# Minibinder design against a Streptomyces acyl carrier protein

The target is an acyl carrier protein from Streptomyces.

Target sequence: MTNTTMTLDDLHRILAVCGGASESWPAGEDVHDRPFEELGYDSLALLEAAVRIENEFGVQVPDEVIPQLTSPRDVLDLVNGPTAKTV

Starting binder: SEAEKDRRVRELLADARIELAPMLAELAALERRGGGEAERLIREVQSMINPFFAETRRRIKAILNEPN

Backbone model:
């Protein structure tokens, strides 16, 4: 239905725009807890991703939070979890 | 255009990576060295990196949010 929930596929799509991924994510592997560094993304790629996520999903990503986003799970939790819980 | 915005952000980040590289190299060297003086210098370098990231983010937002 409505797409206010961010999925791993959404994150993959956004990061593909940001560059830095030299290879696709491992097929069939659960990468939720894989550090972004291992997936080929540096801190500036994540900075761009945060802006695009804010725009697409209508969330706010404070500057101090961005360094704490170590893995895809951290990003998905930011967009989907903590905001929903504070309603 | 969206393609033009993407190209401009890519160029911005290429320049940002060039500027950031020596600061990150200095941090890495200080972390290897260790000690109280290194810890103080790490904080000083970090204090320059933080506003650099904030400004870079602001510029990315400005480009991506331009009216088409």
């Amino acid at each position: 239905m409505t797409n206010t929930t961010m999925t791993l596929d959404d994150l993959h799509r956004i990061l593909a725009v940001c560059g830095g991924a030299s290879e696709s994510w491992p097929a069939g592997e659960d990468v939720h807890d894989r550090p972004f560094e291992e997936l080929g993304y540096d801190s500036l790629a994540l900075l761009e991703a945060a802006v695009r996520i804010e725009n697409e999903f209508g969330v706010q990503v404070p500057d101090e939070v961005i360094p704490q986003l170590t893995s895809p799970r951290d990003v998905l939790d930011l967009v989907n979890g903590p905001t929903a819980k504070t309603v | 255009s969206e393609a033009e915005k993407d190209r401009r952000v890519r160029e911005l980040l290429a320049d940002a990576r060039i500027e950031l590289a020596p600061m990150l190299a200095e941090l890495a060297a200080l972390e290897r060295r260790g000690g109280g003086e290194a810890e103080r210098l790490i904080r000083e370098v970090q204090s320059m990196i933080n506003p650099f990231f904030a400004e870079t983010r602001r510029r990315i937002k400005a480009i991506l949010n331009e009216p088409n």

All structures and binding outcomes here are computed predictions rather than experimental measurements.

## 1. Val9Ile + Ala16Arg + Ile60Val

This variant leaves predicted binding essentially unchanged, and the starting binder remains the working design. On binder helix 1, Ile9 keeps the contact with target Glu48, and Arg16, like alanine, only grazes target Leu44. On helix 2, the shorter Val60 retains target Val51 but loses Leu47 and Glu48.

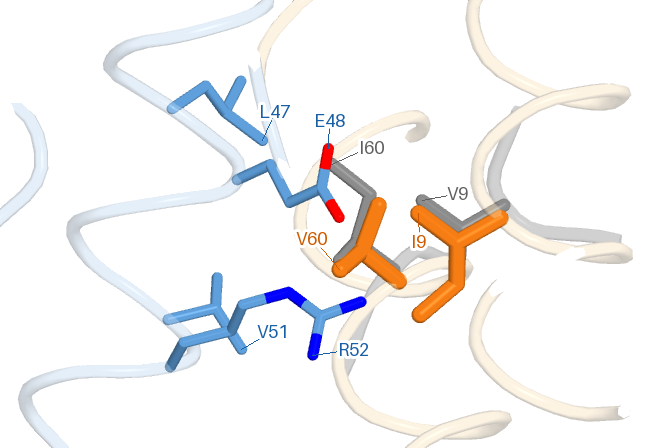
Ile60Val and Val9Ile near target Leu47, Glu48, Val51 and Arg52, with old side chains gray, new ones orange and target residues blue. Each close-up shows one of several predicted models, with close polar atoms joined by dashes; the description keeps to bonds found in a majority of the models.

## 2. Leu64Arg

The result is a large predicted loss. Binder Leu64, on helix 2, rests against target Val51 and Arg52. Arginine gives up that packing and brings a positive charge close to Arg52, both probably costly. Binder Asn65 also loses its hydrogen bond to target Asn55.

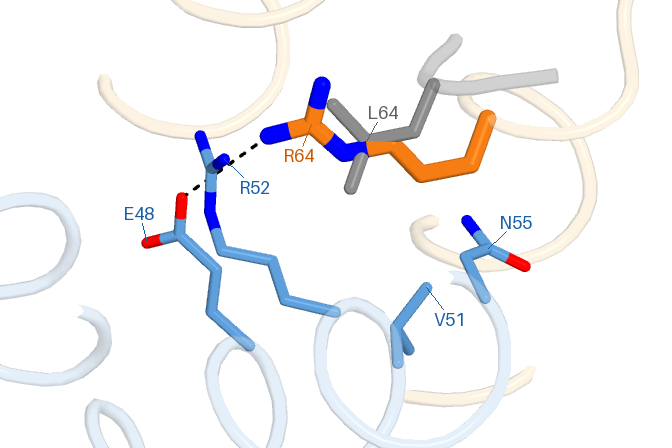
Leu64Arg beside target Val51, Arg52 and Asn55.

## 3. Leu13Phe + Arg57Ala + Ile60Val

This is a much poorer predicted binder. Binder Arg57, on helix 2, lies against target Leu47 and Ile66, forms salt bridges with Glu54 and Asp63, and hydrogen-bonds to the Val61 backbone. Alanine keeps only faint contacts, and the pose shifts. Losing that network is the likely cause, though the bulkier Phe13 and shorter Val60 may contribute.

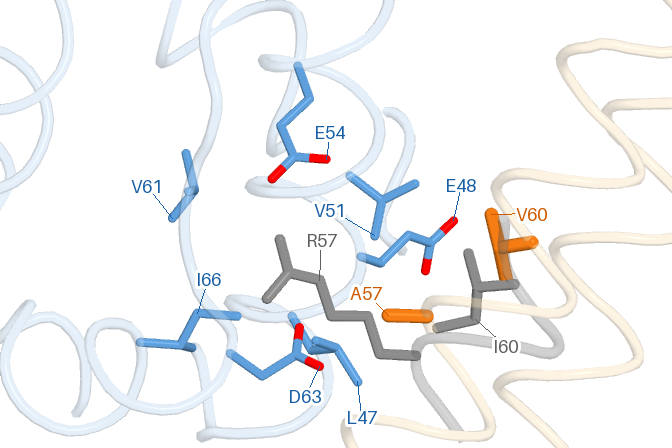
Arg57Ala and Ile60Val near target Leu47, Val51, Glu54, Val61, Asp63 and Ile66.

## 4. Arg17His + Lys61Arg + Leu64Trp

These substitutions are predicted to destabilize the complex severely, and no reliable binding arrangement emerges. In the working design, binder Arg17 pairs with target Asp42, and binder Lys61 with target Glu54. Histidine may fail to replace the first salt bridge, and tryptophan may be too large for Leu64's place, but neither idea can be checked.

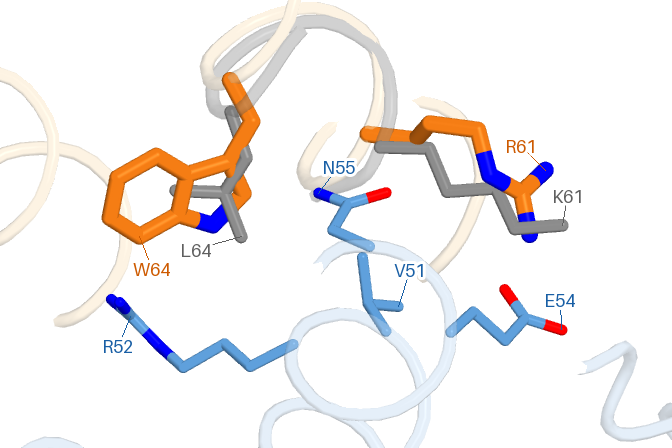
Lys61Arg and Leu64Trp, laid onto the earlier pose, near target Val51, Arg52, Glu54 and Asn55.

## 5. Leu13Lys + Arg57Lys + Lys61Arg

Predicted binding holds level, so the working design stays. Binder Lys57 and Arg61 preserve the salt bridges of the residues they replace. Lys13 adds a salt bridge to target Glu48 and a hydrogen bond to the Cys18 backbone, while binder Leu20 loses target Leu44. Together the changes bring no net benefit.

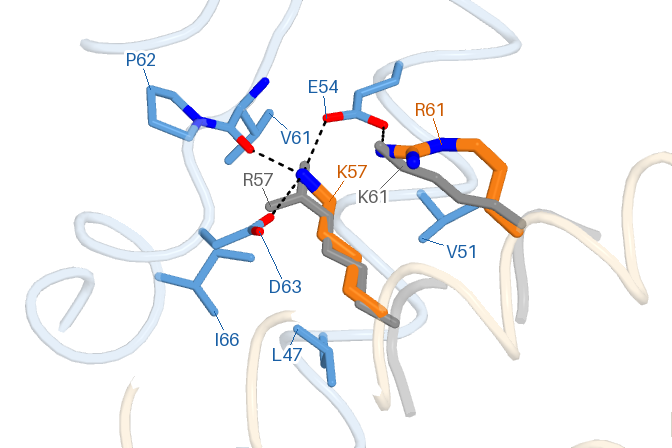
Arg57Lys and Lys61Arg near target Val51, Glu54, Val61 and Asp63.

## 6. Asp6Glu + Leu13Phe + Phe53Met

The combination gives a predicted loss. Binder Glu6 keeps the salt bridge to target Arg52, and Phe13 and Met53 each touch more of the target than their predecessors. However, binder Thr56 and Ile60 lose target Leu47, and the Asn65 hydrogen bond disappears, suggesting that local additions disturb the fit of helix 2.

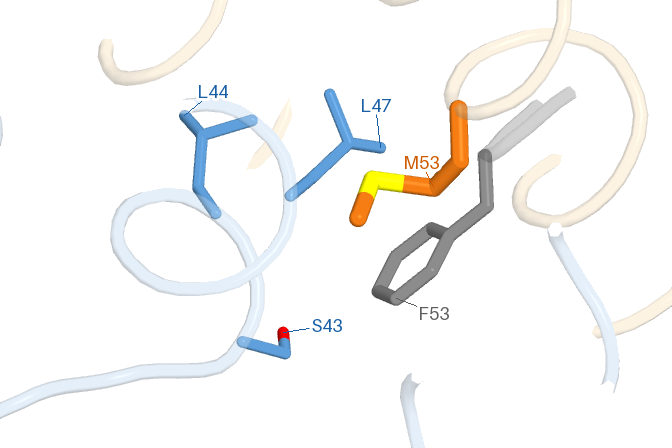
Phe53Met beside target Ser43, Leu44 and Leu47.

## 7. Ala16Ser + Lys61Leu + Leu64Ala

Here the predicted loss is large. Binder Ser16 reaches target Leu44, but Leu61 cannot form a salt bridge with target Glu54, and Ala64 falls short of target Val51 and Arg52. The end of helix 2 probably loses its grip, although the individual costs cannot be separated.

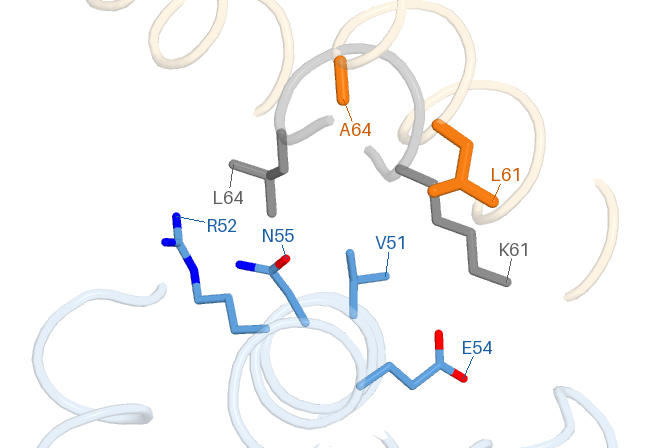
Lys61Leu and Leu64Ala near target Val51, Arg52, Glu54 and Asn55.

## 8. Asp6Gly + Arg17His + Arg57Lys

This variant is a poorer predicted binder. Binder Lys57 again preserves arginine's interactions, which directs suspicion to helix 1. There Gly6 gives up the salt bridge to target Arg52, and His17 keeps target Leu44 but loses the salt bridge to Asp42. Glycine may also loosen the helix.

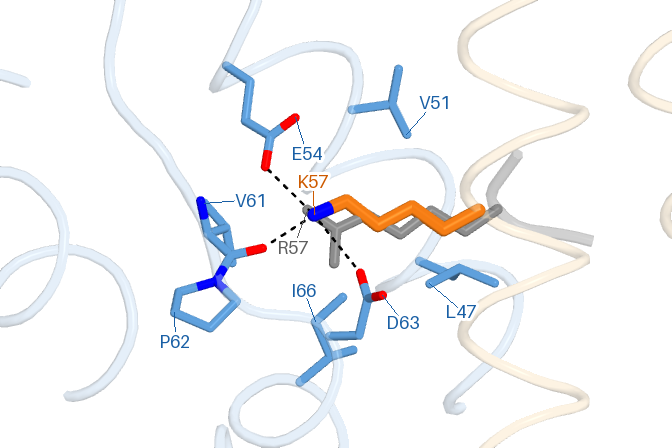
Arg57Lys near target Leu47, Glu54, Val61, Asp63 and Ile66.

## 9. Leu13Lys + Phe53Leu + Arg57Tyr

The trio is predicted to stabilize the complex and becomes the working design. Binder Tyr57 trades salt bridges for broader packing against target Leu47, Ala50, Val51, Asp63 and Ile66, while hydrogen-bonding to Glu54 and the Val61 backbone. A ring with a polar tip seems suited to this largely nonpolar patch. Binder Lys13 again engages target Glu48 and Cys18, while Leu53 makes only light contact.

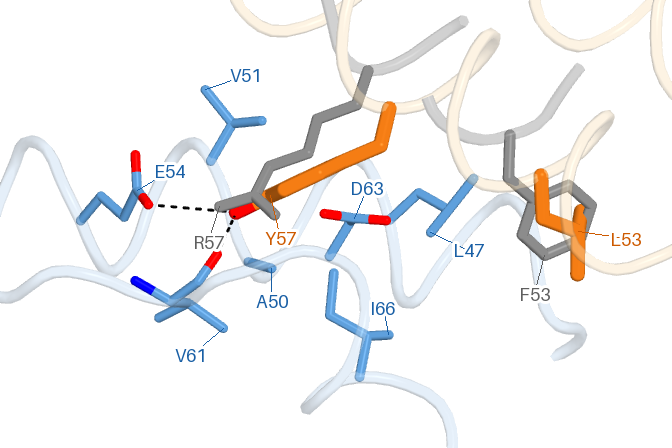
Arg57Tyr and Phe53Leu with target Leu47, Ala50, Val51, Glu54, Val61, Asp63 and Ile66.

## 10. Val45Thr

No appreciable change is predicted, and the substitution is not kept. Binder position 45, on helix 2, has no lasting target contact as either valine or the similarly shaped threonine.

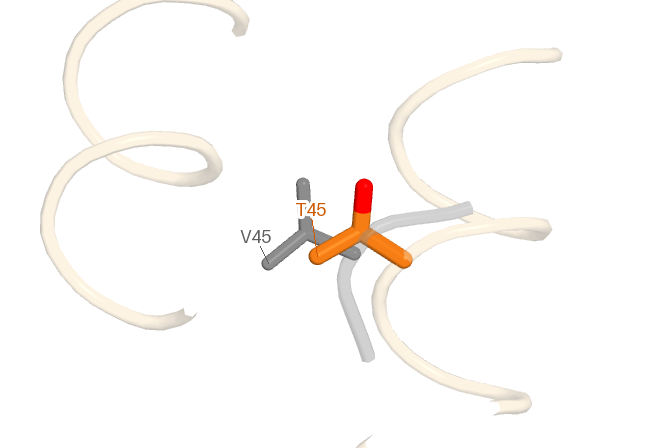
Val45Thr, with no target residue close enough to draw.

## 11. Ala16Val + Leu53Val + Asn65Asp

A much poorer predicted binder results. Binder Val16 still meets target Leu44 and Val53 sits against target Leu47, but Asp65 loses the hydrogen bond to target Asn55. That may matter, as may placing two β-branched valines in helices, which they suit poorly.

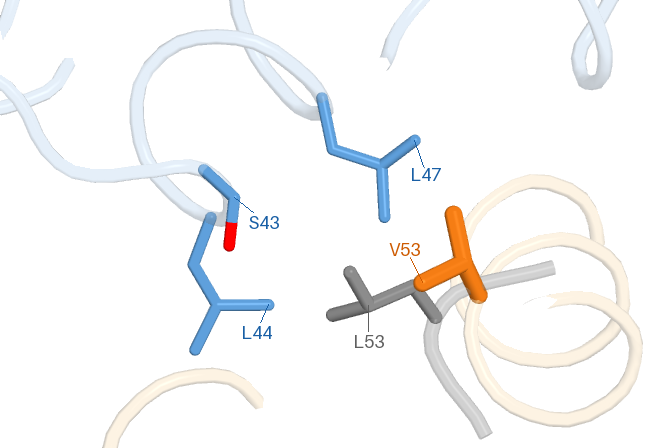
Leu53Val near target Ser43, Leu44 and Leu47.

## 12. Leu27Lys

This substitution brings a predicted gain and joins the working design. Binder position 27, on helix 1, makes no persistent target contact before or after, so contacts do not explain the result. Added positive charge might complement this acidic target from a distance.

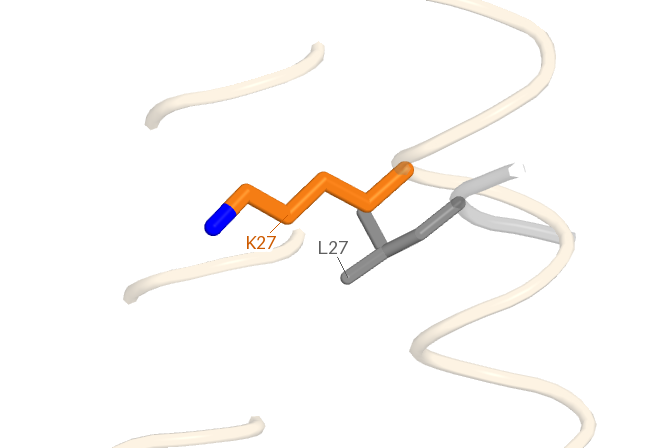
Leu27Lys, with no target residue close enough to draw.

## 13. Glu4Asp + Asp6Pro + Thr56Gln

The variant is a better predicted binder, and all three substitutions carry forward. Binder position 4 stays clear of the target, Pro6 abandons the salt bridge to target Arg52, and Gln56 only brushes target Leu44 and Leu47, where threonine sat against Leu47. The contacts offer no explanation, but the Arg52 salt bridge appears dispensable.

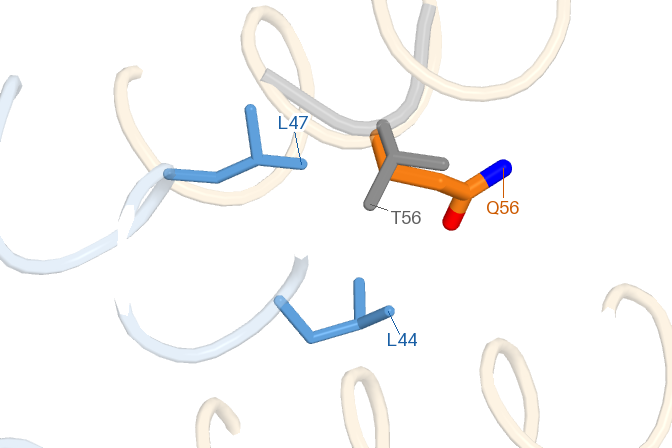
Thr56Gln near target Leu44 and Leu47.

## 14. Val9Glu + Leu53Ile + Asn65Arg

These changes are predicted to destabilize the complex greatly. Binder Glu9 places a negative charge beside target Glu48, a probable repulsion, and nearby Lys13 loses its hydrogen bond to target Cys18. Binder Ile53 leaves target Ser43 and Leu47 for Pro67, while Arg65 exchanges the hydrogen bond to target Asn55 for a salt bridge with Glu54.

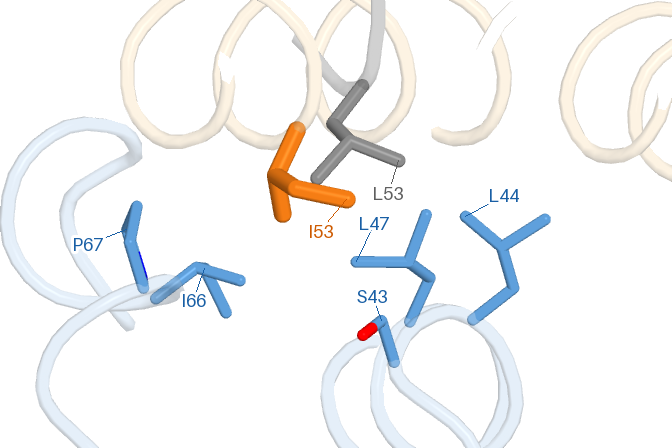
Leu53Ile near target Ser43, Leu47 and Pro67.

## 15. Tyr57Arg

Restoring arginine gives a predicted loss. It recovers the salt bridges to target Glu54 and Asp63 but gives up packing against Ala50, Val51 and Asp63. This isolated substitution supports tyrosine's part in the gain of variant 9, and suggests that covering the patch outweighs pairing its charges.

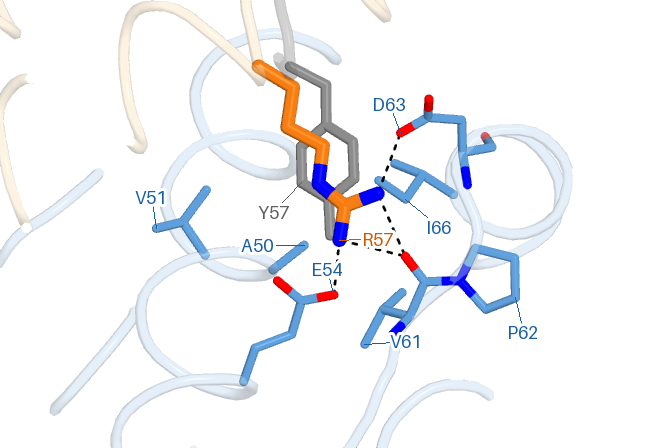
Tyr57Arg near target Ala50, Val51, Glu54 and Asp63.

## 16. Ala16Leu

The predicted loss is large. Binder Leu16 contacts target Leu44 as alanine does, yet distant binder Leu64 loses target Arg52 and binder Asn50 gains target Pro67, hinting at a change in seating. Size alone is an incomplete explanation, since variant 1 tolerates arginine here in the starting background.

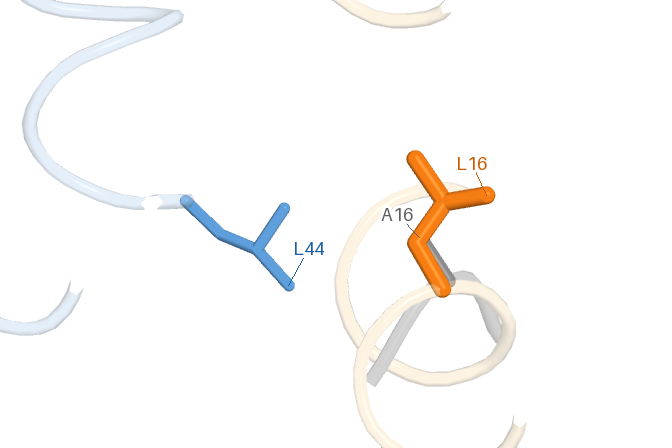
Ala16Leu beside target Leu44.

## 17. Glu2Asp

Predicted binding is about the same, and the working design is retained. Binder position 2, at the start of helix 1, keeps its negative charge and forms no stable target contact either way.

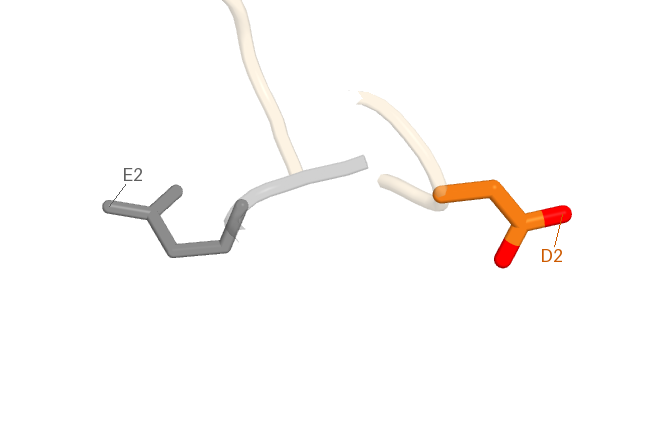
Glu2Asp, with the old binder laid onto the new pose and no target residue close enough to draw.

## The resulting design

The best design is variant 13, a much better predicted binder than the start, with a confidently modelled interface. It carries Glu4Asp + Asp6Pro + Leu13Lys + Leu27Lys + Phe53Leu + Thr56Gln + Arg57Tyr.

Final sequence: SEADKPRRVRELKADARIELAPMLAEKAALERRGGGEAERLIREVQSMINPFLAEQYRRIKAILNEPN

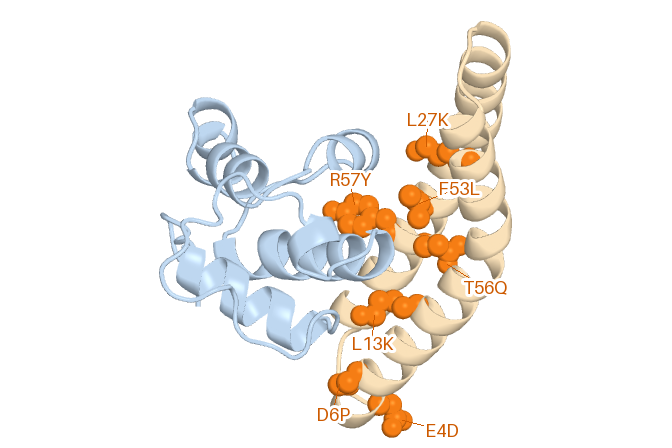
The whole final complex, with the target pale blue, the binder pale orange and side chains that differ from the start as orange spheres.

## What this target wants

On binder helix 2, the predictions favor tyrosine at 57, covering the target patch around Leu47, Val51 and Ile66 while hydrogen-bonding to Glu54 and the Val61 backbone. They also favor leucine at 64 and an aliphatic residue at 60 against target Val51, and a positive residue at 61 for target Glu54. Binder Leu53 and Asn65 are worth keeping, though neither is tested alone.

On helix 1, the favored pattern is a small hydrophobic residue at 9, alanine at 16 against target Leu44, and Lys13 and Arg17 facing target Glu48 and Asp42. The evidence for those two charges comes only from combined substitutions. Away from the interface, lysine is preferred to leucine at 27.

The predictions argue against arginine at 64 and leucine at 16, each very costly alone. Less directly, they discourage alanine at 57, alanine or tryptophan at 64, histidine at 17, phenylalanine at 13, and an acidic residue at 9 beside target Glu48.